The nanobody studied here covers a surface built from strands, neighbouring loops and parts of helices, where nonpolar side chains lie among charged and polar ones. That surface belongs to the addiction module toxin RelE from Desulfobacterales.

Target sequence, possibly a single domain of the protein: MTWTIKFIPKIKKELRRLDKKDAKALLDFLEKEVLPLENPRTLAIPLKKNLKEFWKFRVGDFRIIADIQDYELMILVVRVANRKNVYTKFQKPQKQTKLISFADLNKNH

Starting nanobody: QLQLVESGGGLVQAGGSMRLSCAASRNIEDLHMGWHRQAPGKQRELVAKILYRYVNYADSVKGRFTISRDNTKNTVYLQMNSLKVEDTAVYYCAAFDFDTEEGYWGQGTQVTVSS

The predicted pose of the binder on its target:
């Protein structure tokens, strides 16, 4: 049985806004540390104690919030947040428009 | 703030079908929407959930129930087919907003399946 990681459209846009180094670190963590696990929850904590379906991972100064769906073997990424920029309500605009998905990173190229 | 109002519940014979609706007071496009149920003497359990095109079902209802939504009407549906007496419960609409980390519940609608 193998897990898949998917991103909602909002998060794909957020990842494009990140510095390429940060986006690569987040995607490398998901691919190399989370995806191979039999239980991805071993690297996560519940988002809130009374919300058992939603989990957060910590990657440096970032948090990744995911809906971990056992039946589908799917980790659906629903939020990425950076605590370094505590006064910024909006991420810095990026001019790059490359679509970033885990499936794209796994393709041969 | 979000208000959720369920409708469509009632009495139905086993083997029958019923559709529940959940009207939301604002746009639900980016919200994690779901249906939960609570039978007498049991804990509330997830039945189905939807976010964009991603859906998930409890094992006990897979193949019989279908969750869907209409973002233009701010409404989530639960189509329930091949109903069993064990499906008798109060069904609750739920929403979760990941940006604010706030959850919302409706008041519930009773579904009673008679043999």
């Amino acid at each position: 049985m193998t897990w898949t990681i998917k991103f909602i459209p909002k998060i794909k846009k957020e990842l494009r806004r990140l510095d390429k180094k940060d986006a690569k670190a987040l995607l490398d963590f998901l691919e190399k540390e989370v995806l191979p696990l039999e239980n991805p929850r071993t690297l996560a904590i519940p988002l809130k104690k009374n919300l058992k379906e939603f989990w957060k991972f910590r990657v440096g100064d970032f948090r990744i919030i995911a809906d971990i769906q056992d039946y589908e073997l799917m980790i659906l990424v629903v939020r990425v947040a950076n605590r370094k920029n505590v006064y910024t309500k909006f991420q810095k605009p990026q001019k790059q428009t490359k679509l970033i998905s885990f499936a794209d990173l796994n393709k041969n190229h | 703030q979000l208000q959720l109002v369920e409708s469509g519940g009632g009495l139905v014979q086993a083997g029958g079908s019923m559709r529940l609706s959940c009207a939301a007071s604002r746009n639900i496009e980016d919200l994690h929407m779901g249906w939960h149920r609570q039978a007498p003497g049991k804990q509330r359990e997830l039945v189905a959930k939807i976010l964009y095109r991603y859906v998930n079902y409890a094992d006990s209802v897979k193949g019989r129930f279908t969750i869907s939504r209409d973002n233009t009407k701010n409404t989530v549906y639960l189509q329930m087919n091949s109903l069993k007496v064990e499906d008798t419960a109060v069904y609750y609409c739920a929403a979760f907003d990941f940006d604010t980390e706030e959850g919302y519940w409706g008041q519930g609608t009773q579904v009673t399946v008679s043999s």

Residues are numbered sequentially along each chain, not by an antibody scheme, and CDR1 to CDR3 are the binder's variable loops. Every structure and outcome below is computed, and none comes from a binding measurement. Each mutant is made from the best design so far and compared with it.

Problem: What does Y54W do, enlarging an aromatic side chain in CDR2?

Solution: The rank is about the same, so Tyr54 stays. The tyrosine rests against the target's Lys6, Met74 and Leu76. Tryptophan exchanges Lys6 for Ile8, and binder Asn56 gains a hydrogen bond to target Gln69, with no evident net benefit.

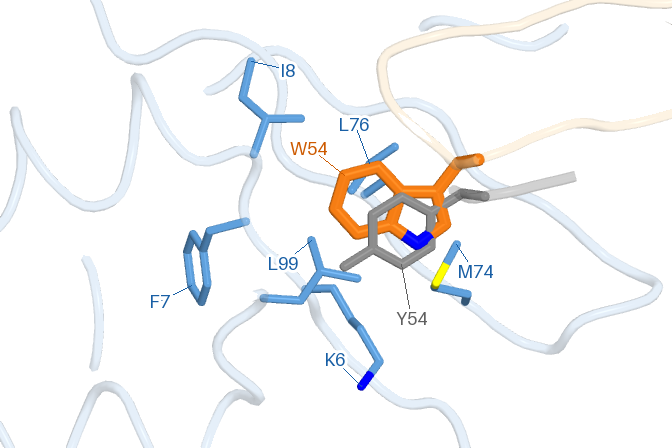
Y54W, with the old side chain in gray, the new one in orange, and target residues including Lys6, Ile8, Met74 and Leu76 in blue. The close-ups each come from a single predicted structure, whose polar contacts are dashed; the text goes by what most predictions agree on, which may be fewer bonds.

Problem: E101D shortens a CDR3 side chain while keeping its negative charge. How does it fare?

Solution: It ranks lower. Binder Glu101 forms a salt bridge with target Arg79 and a backbone hydrogen bond to target Lys48, whereas the mutant cannot be placed reliably. Aspartate may be too short to pair well with the arginine.

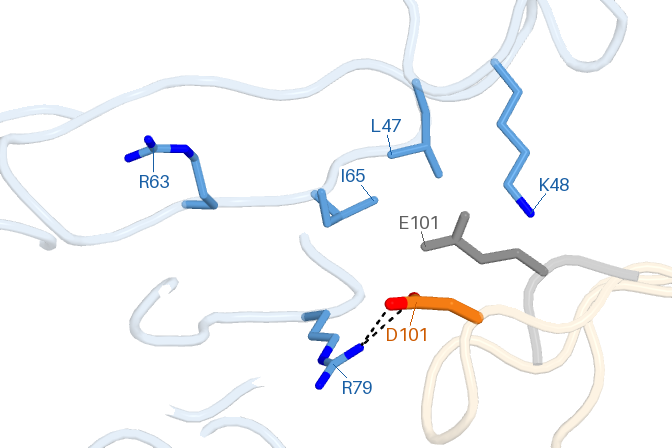
E101D near target Lys48, Arg63 and Arg79.

Problem: What follows when Y52N replaces a CDR2 ring with a small amide?

Solution: Predicted affinity decreases sharply. Binder Tyr52 lies against target Ile8 and Pro9, and with asparagine no convincing arrangement emerges. A short polar group is probably a poor cover for these nonpolar residues.

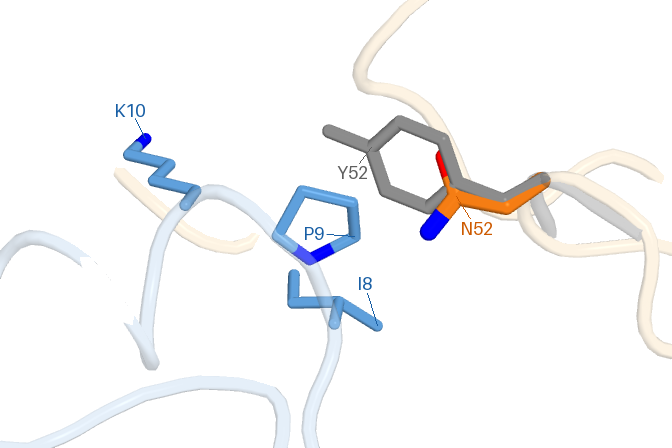
Y52N laid onto the earlier design's pose, beside target Ile8, Pro9 and Lys10.

Problem: F98G removes a side chain from CDR3. Does that help or hurt?

Solution: It is expected to hurt. Binder Phe98 contacts target Phe54 and Val78, and the mutant's placement is uncertain. Glycine has no side chain to bury against this hydrophobic patch and may also loosen the loop.

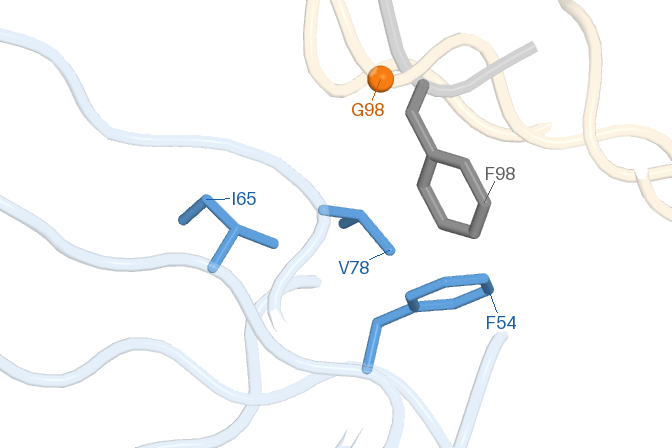
F98G with target Phe54, Ile65 and Val78.

Problem: How does Y52A, which leaves just a methyl group at this CDR2 position, compare?

Solution: This mutant ranks worse, and its binding geometry is unresolved. Alanine is nonpolar, but presumably too small to cover target Ile8 and Pro9 as the ring does.

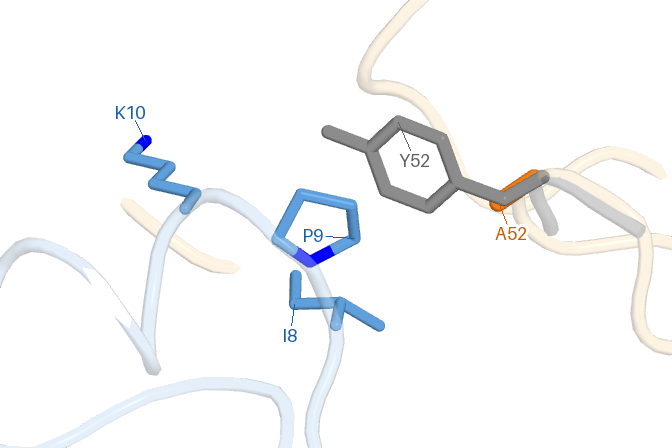
Y52A superimposed on the earlier pose, with target Ile8, Pro9 and Lys10.

Problem: K49V trades a positive charge in CDR2 for a branched hydrocarbon. What is the effect?

Solution: The modelled interaction gets much weaker. Binder Lys49 makes salt bridges with target Glu53 and Asp67, while the mutant has no dependable placement. Valine would likely leave those acids without a counter-charge.

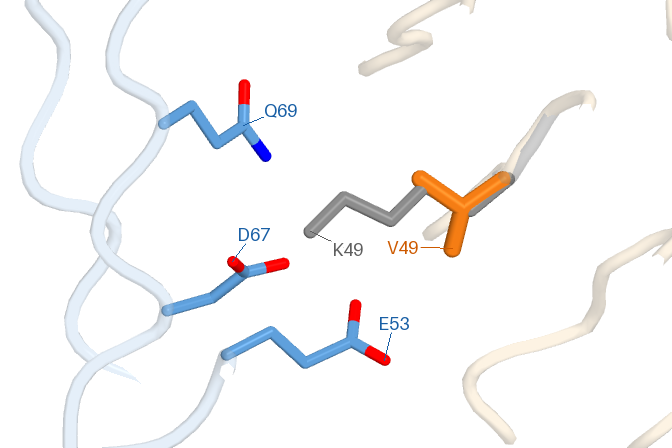
K49V laid onto the earlier pose, near target Glu53, Asp67 and Gln69.

Problem: Y52Q puts a longer, flexible amide in CDR2. Where does it rank?

Solution: It ranks lower than the tyrosine design. No trustworthy pose shows what becomes of the contacts with target Ile8 and Pro9. Glutamine has more reach than asparagine, but lacks the broad ring face that seems to suit them.

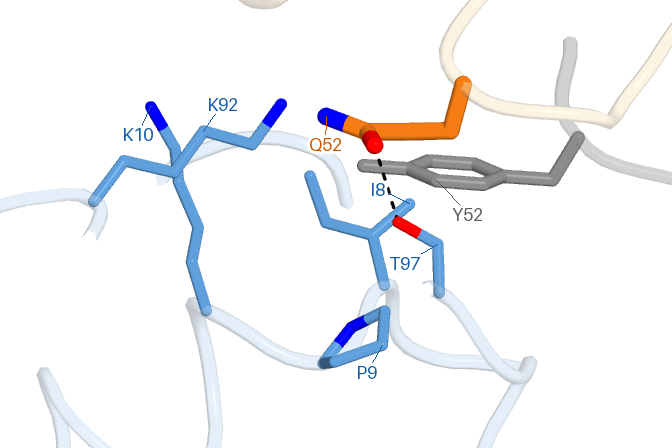
Y52Q with target residues including Ile8, Pro9 and Lys10.

Problem: What happens when Y54F removes a hydroxyl from CDR2?

Solution: Predicted affinity is essentially unchanged, and the edit is not carried forward. Phenylalanine meets target Lys6, Met74 and Leu76 just as tyrosine does, suggesting that the hydroxyl adds little.

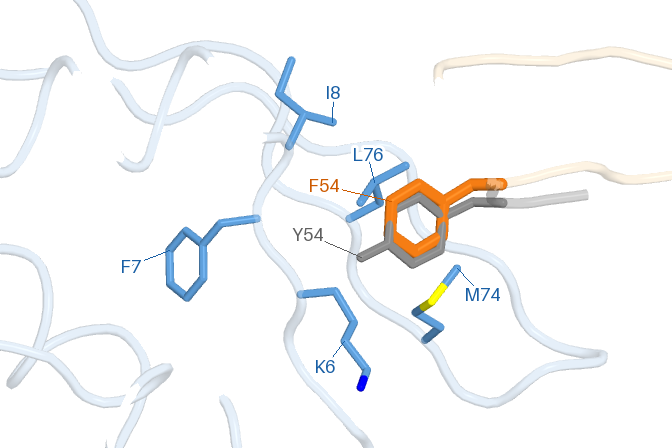
Y54F beside target Lys6, Met74 and Leu76.

Problem: Y54T offers a hydroxyl on a small, branched side chain instead. How does that do?

Solution: It ranks worse. Tyrosine's contacts with target Lys6, Met74 and Leu76 give way to an uncertain pose. Since phenylalanine and tryptophan are both tolerated, a large ring appears to be what matters.

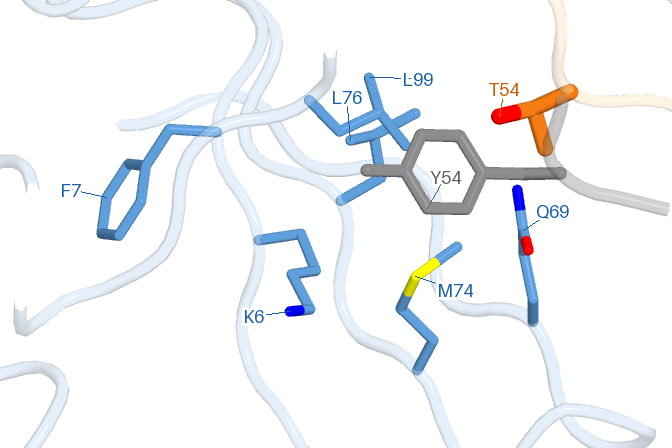
Y54T among target Lys6, Gln69, Met74 and Leu76.

Problem: F96L swaps an aromatic side chain in CDR3 for an aliphatic one. What changes?

Solution: Predicted affinity increases greatly, making this the best design so far. Phenylalanine touches target Leu47 and Leu51, whereas leucine sits against target Asn50, Leu51 and Phe54. Binder Phe98 now reaches target Leu51, binder Asn56 hydrogen-bonds to Gln69, and binder Glu101 gains a backbone hydrogen bond to Asn50. The smaller side chain may let the surfaces settle closer together.

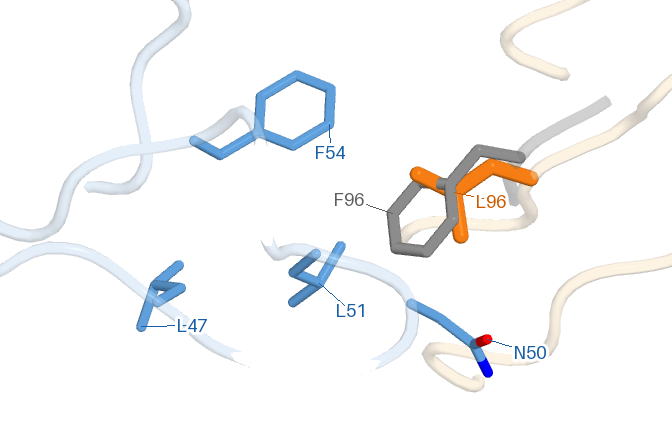
F96L with target Leu47, Asn50, Leu51 and Phe54.

Problem: With F96L in place, what comes of removing a CDR1 side chain through H32G?

Solution: The mutant ranks higher, and the edit is kept. Histidine leans on target Phe54, while glycine only grazes target Leu51, and the pose shifts. Binder His36 and Lys49 gain hydrogen bonds to the backbone of target Asn50 and Lys52, respectively, and binder Leu46 meets Lys52. In exchange, binder Asn56, Leu96 and Phe98 lose their respective contacts with target Gln69, Asn50 and Leu51. The benefit plausibly comes from making room for a new fit against the target loop.

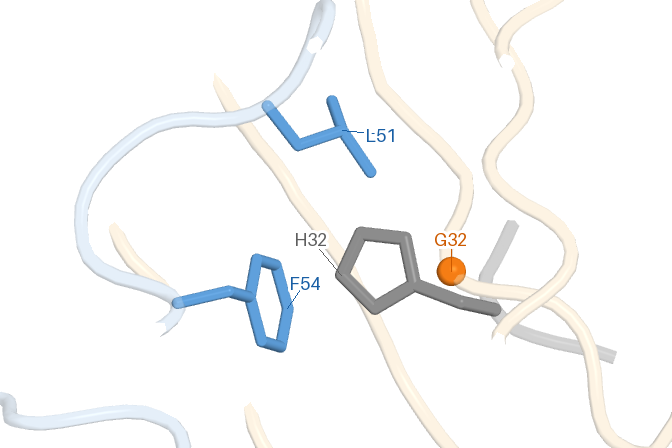
H32G beside target Leu51 and Phe54.

Problem: F98R brings a long, positive side chain into CDR3. How does the design respond?

Solution: It ranks far worse, with no reliable pose. Binder Phe98 at this stage contacts target Phe54, Val78 and Arg79, and makes a backbone hydrogen bond to Arg79. The edit would put a charge beside both a nonpolar patch and another arginine, a likely double penalty.

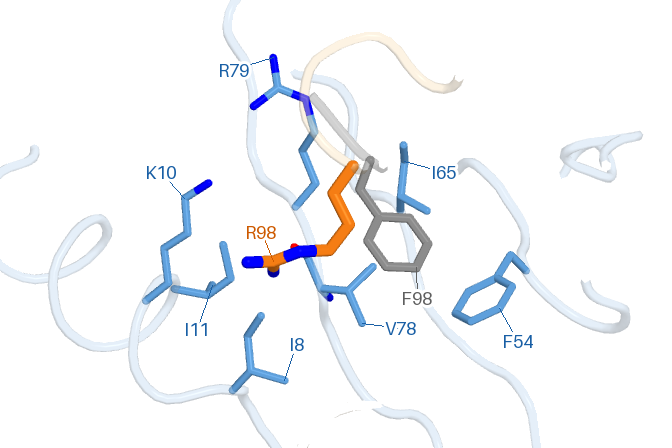
F98R laid onto the earlier pose, with target residues including Phe54, Val78 and Arg79.

Problem: What is the effect of trimming a CDR2 side chain with V55A?

Solution: The modelled interaction gets far weaker. Valine only brushes target Gln69, and alanine makes no lasting contact. Binder Tyr54 loses its packing against target Lys6, although binder Arg53 also escapes that lysine's like charge and binder Phe98 gains target Ile65. These contacts do not explain so large a drop; valine may support the shape of CDR2.

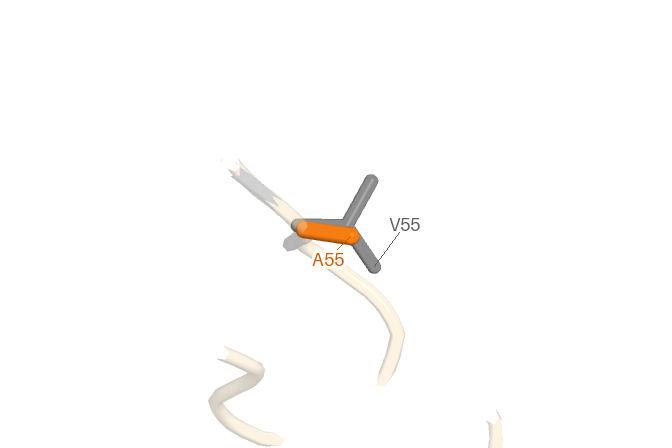
V55A, with the old binder laid onto the new pose and no target residue near enough to draw.

Problem: How does Y52A fare in a design that now carries F96L and H32G?

Solution: It ranks much lower. Tyrosine's packing against target Ile8 and Pro9 disappears, and alanine finds no steady partner. Binder Leu51 gains target Phe54, binder Asn56 bonds to Gln69, and binder Arg53 is no longer near target Lys6, but these changes apparently cannot replace the ring.

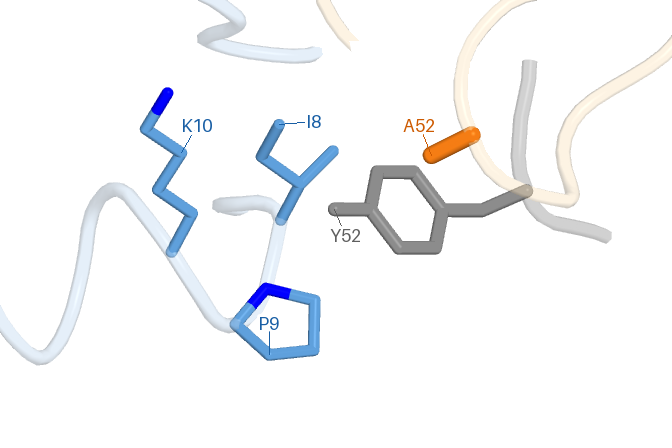
Y52A near target Ile8, Pro9 and Lys10.

Problem: G34Q adds a polar side chain to CDR1. Does that help or hurt?

Solution: It is expected to hurt a great deal. Glycine skims target Leu51, and glutamine scarcely reaches target Phe54. Binder Lys49 gains a salt bridge to Glu53 and binder Asn56 a hydrogen bond to Gln69. However, the contacts with target Asn50 and Lys52 that arrived with H32G all vanish, so the added bulk may obstruct that fit.

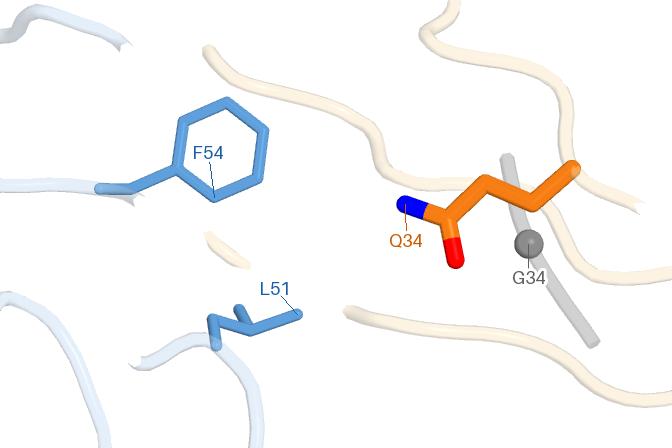
G34Q beside target Leu51 and Phe54.

Problem: L51I moves the branch point of a CDR2 side chain. What does this do?

Solution: The mutant ranks better, and the edit is kept. Leucine contacts target Ile8 and Val78, while isoleucine meets Phe54, Leu76 and Val78, perhaps fitting the hydrophobic strands more snugly. Binder Leu46 and Lys49 now rest against target Leu51, and that lysine's hydrogen bond moves from the backbone of target Lys52 to that of Leu51. Target Arg79 loses its packing with binder Phe98 and its salt bridge with binder Asp99.

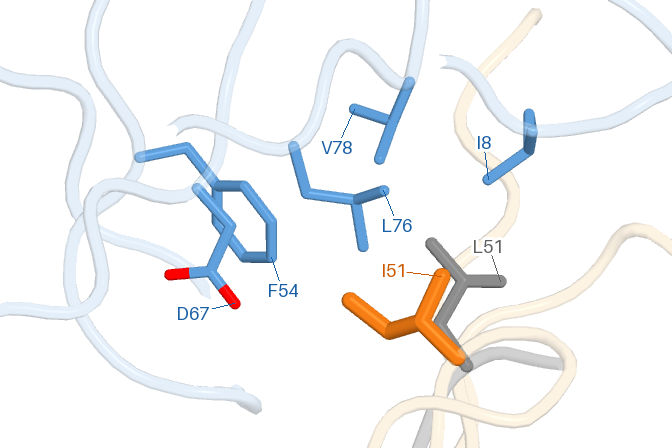
L51I with target Ile8, Phe54, Leu76 and Val78.

The best design overall combines F96L, H32G and L51I. It ranks far higher than the start, and its interface is predicted with confidence.

Final nanobody: QLQLVESGGGLVQAGGSMRLSCAASRNIEDLGMGWHRQAPGKQRELVAKIIYRYVNYADSVKGRFTISRDNTKNTVYLQMNSLKVEDTAVYYCAALDFDTEEGYWGQGTQVTVSS

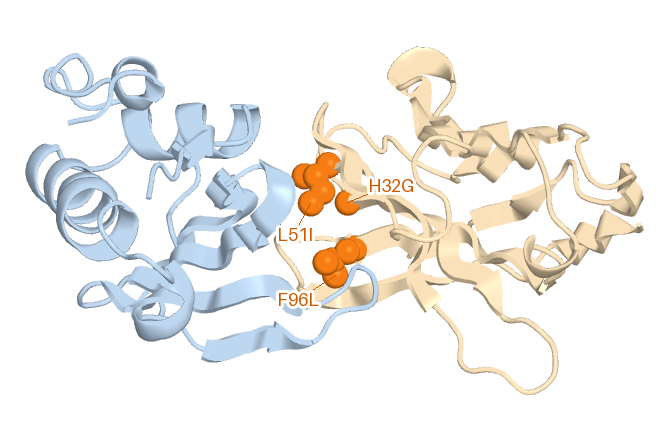
The whole final complex, with the target in pale blue, the binder in pale orange and the side chains that differ from the start as orange spheres.

Against this target, the predictions favor well-fitted hydrophobic side chains in CDR2 and CDR3. Binder Tyr52 covers target Ile8 and Pro9, an aromatic ring at binder position 54 covers Met74 and Leu76, and binder Phe98 covers target Phe54 and Val78. Shape appears to count as much as size, with isoleucine preferred to leucine at binder position 51 and leucine to phenylalanine at 96.

Around that core, the favored design pairs binder Lys49 with target Asp67, and the full length of binder Glu101 with target Lys49 and Arg79. Glycines at binder positions 32 and 34 seem to leave room for the target loop from Asn50 to Lys52 to meet the framework. The predictions argue against replacing the binder's rings at 52, 54 or 98 with small or polar residues, putting a positive charge at 98, removing the one at 49, adding bulk at 34, or trimming Val55, however little of the target it touches.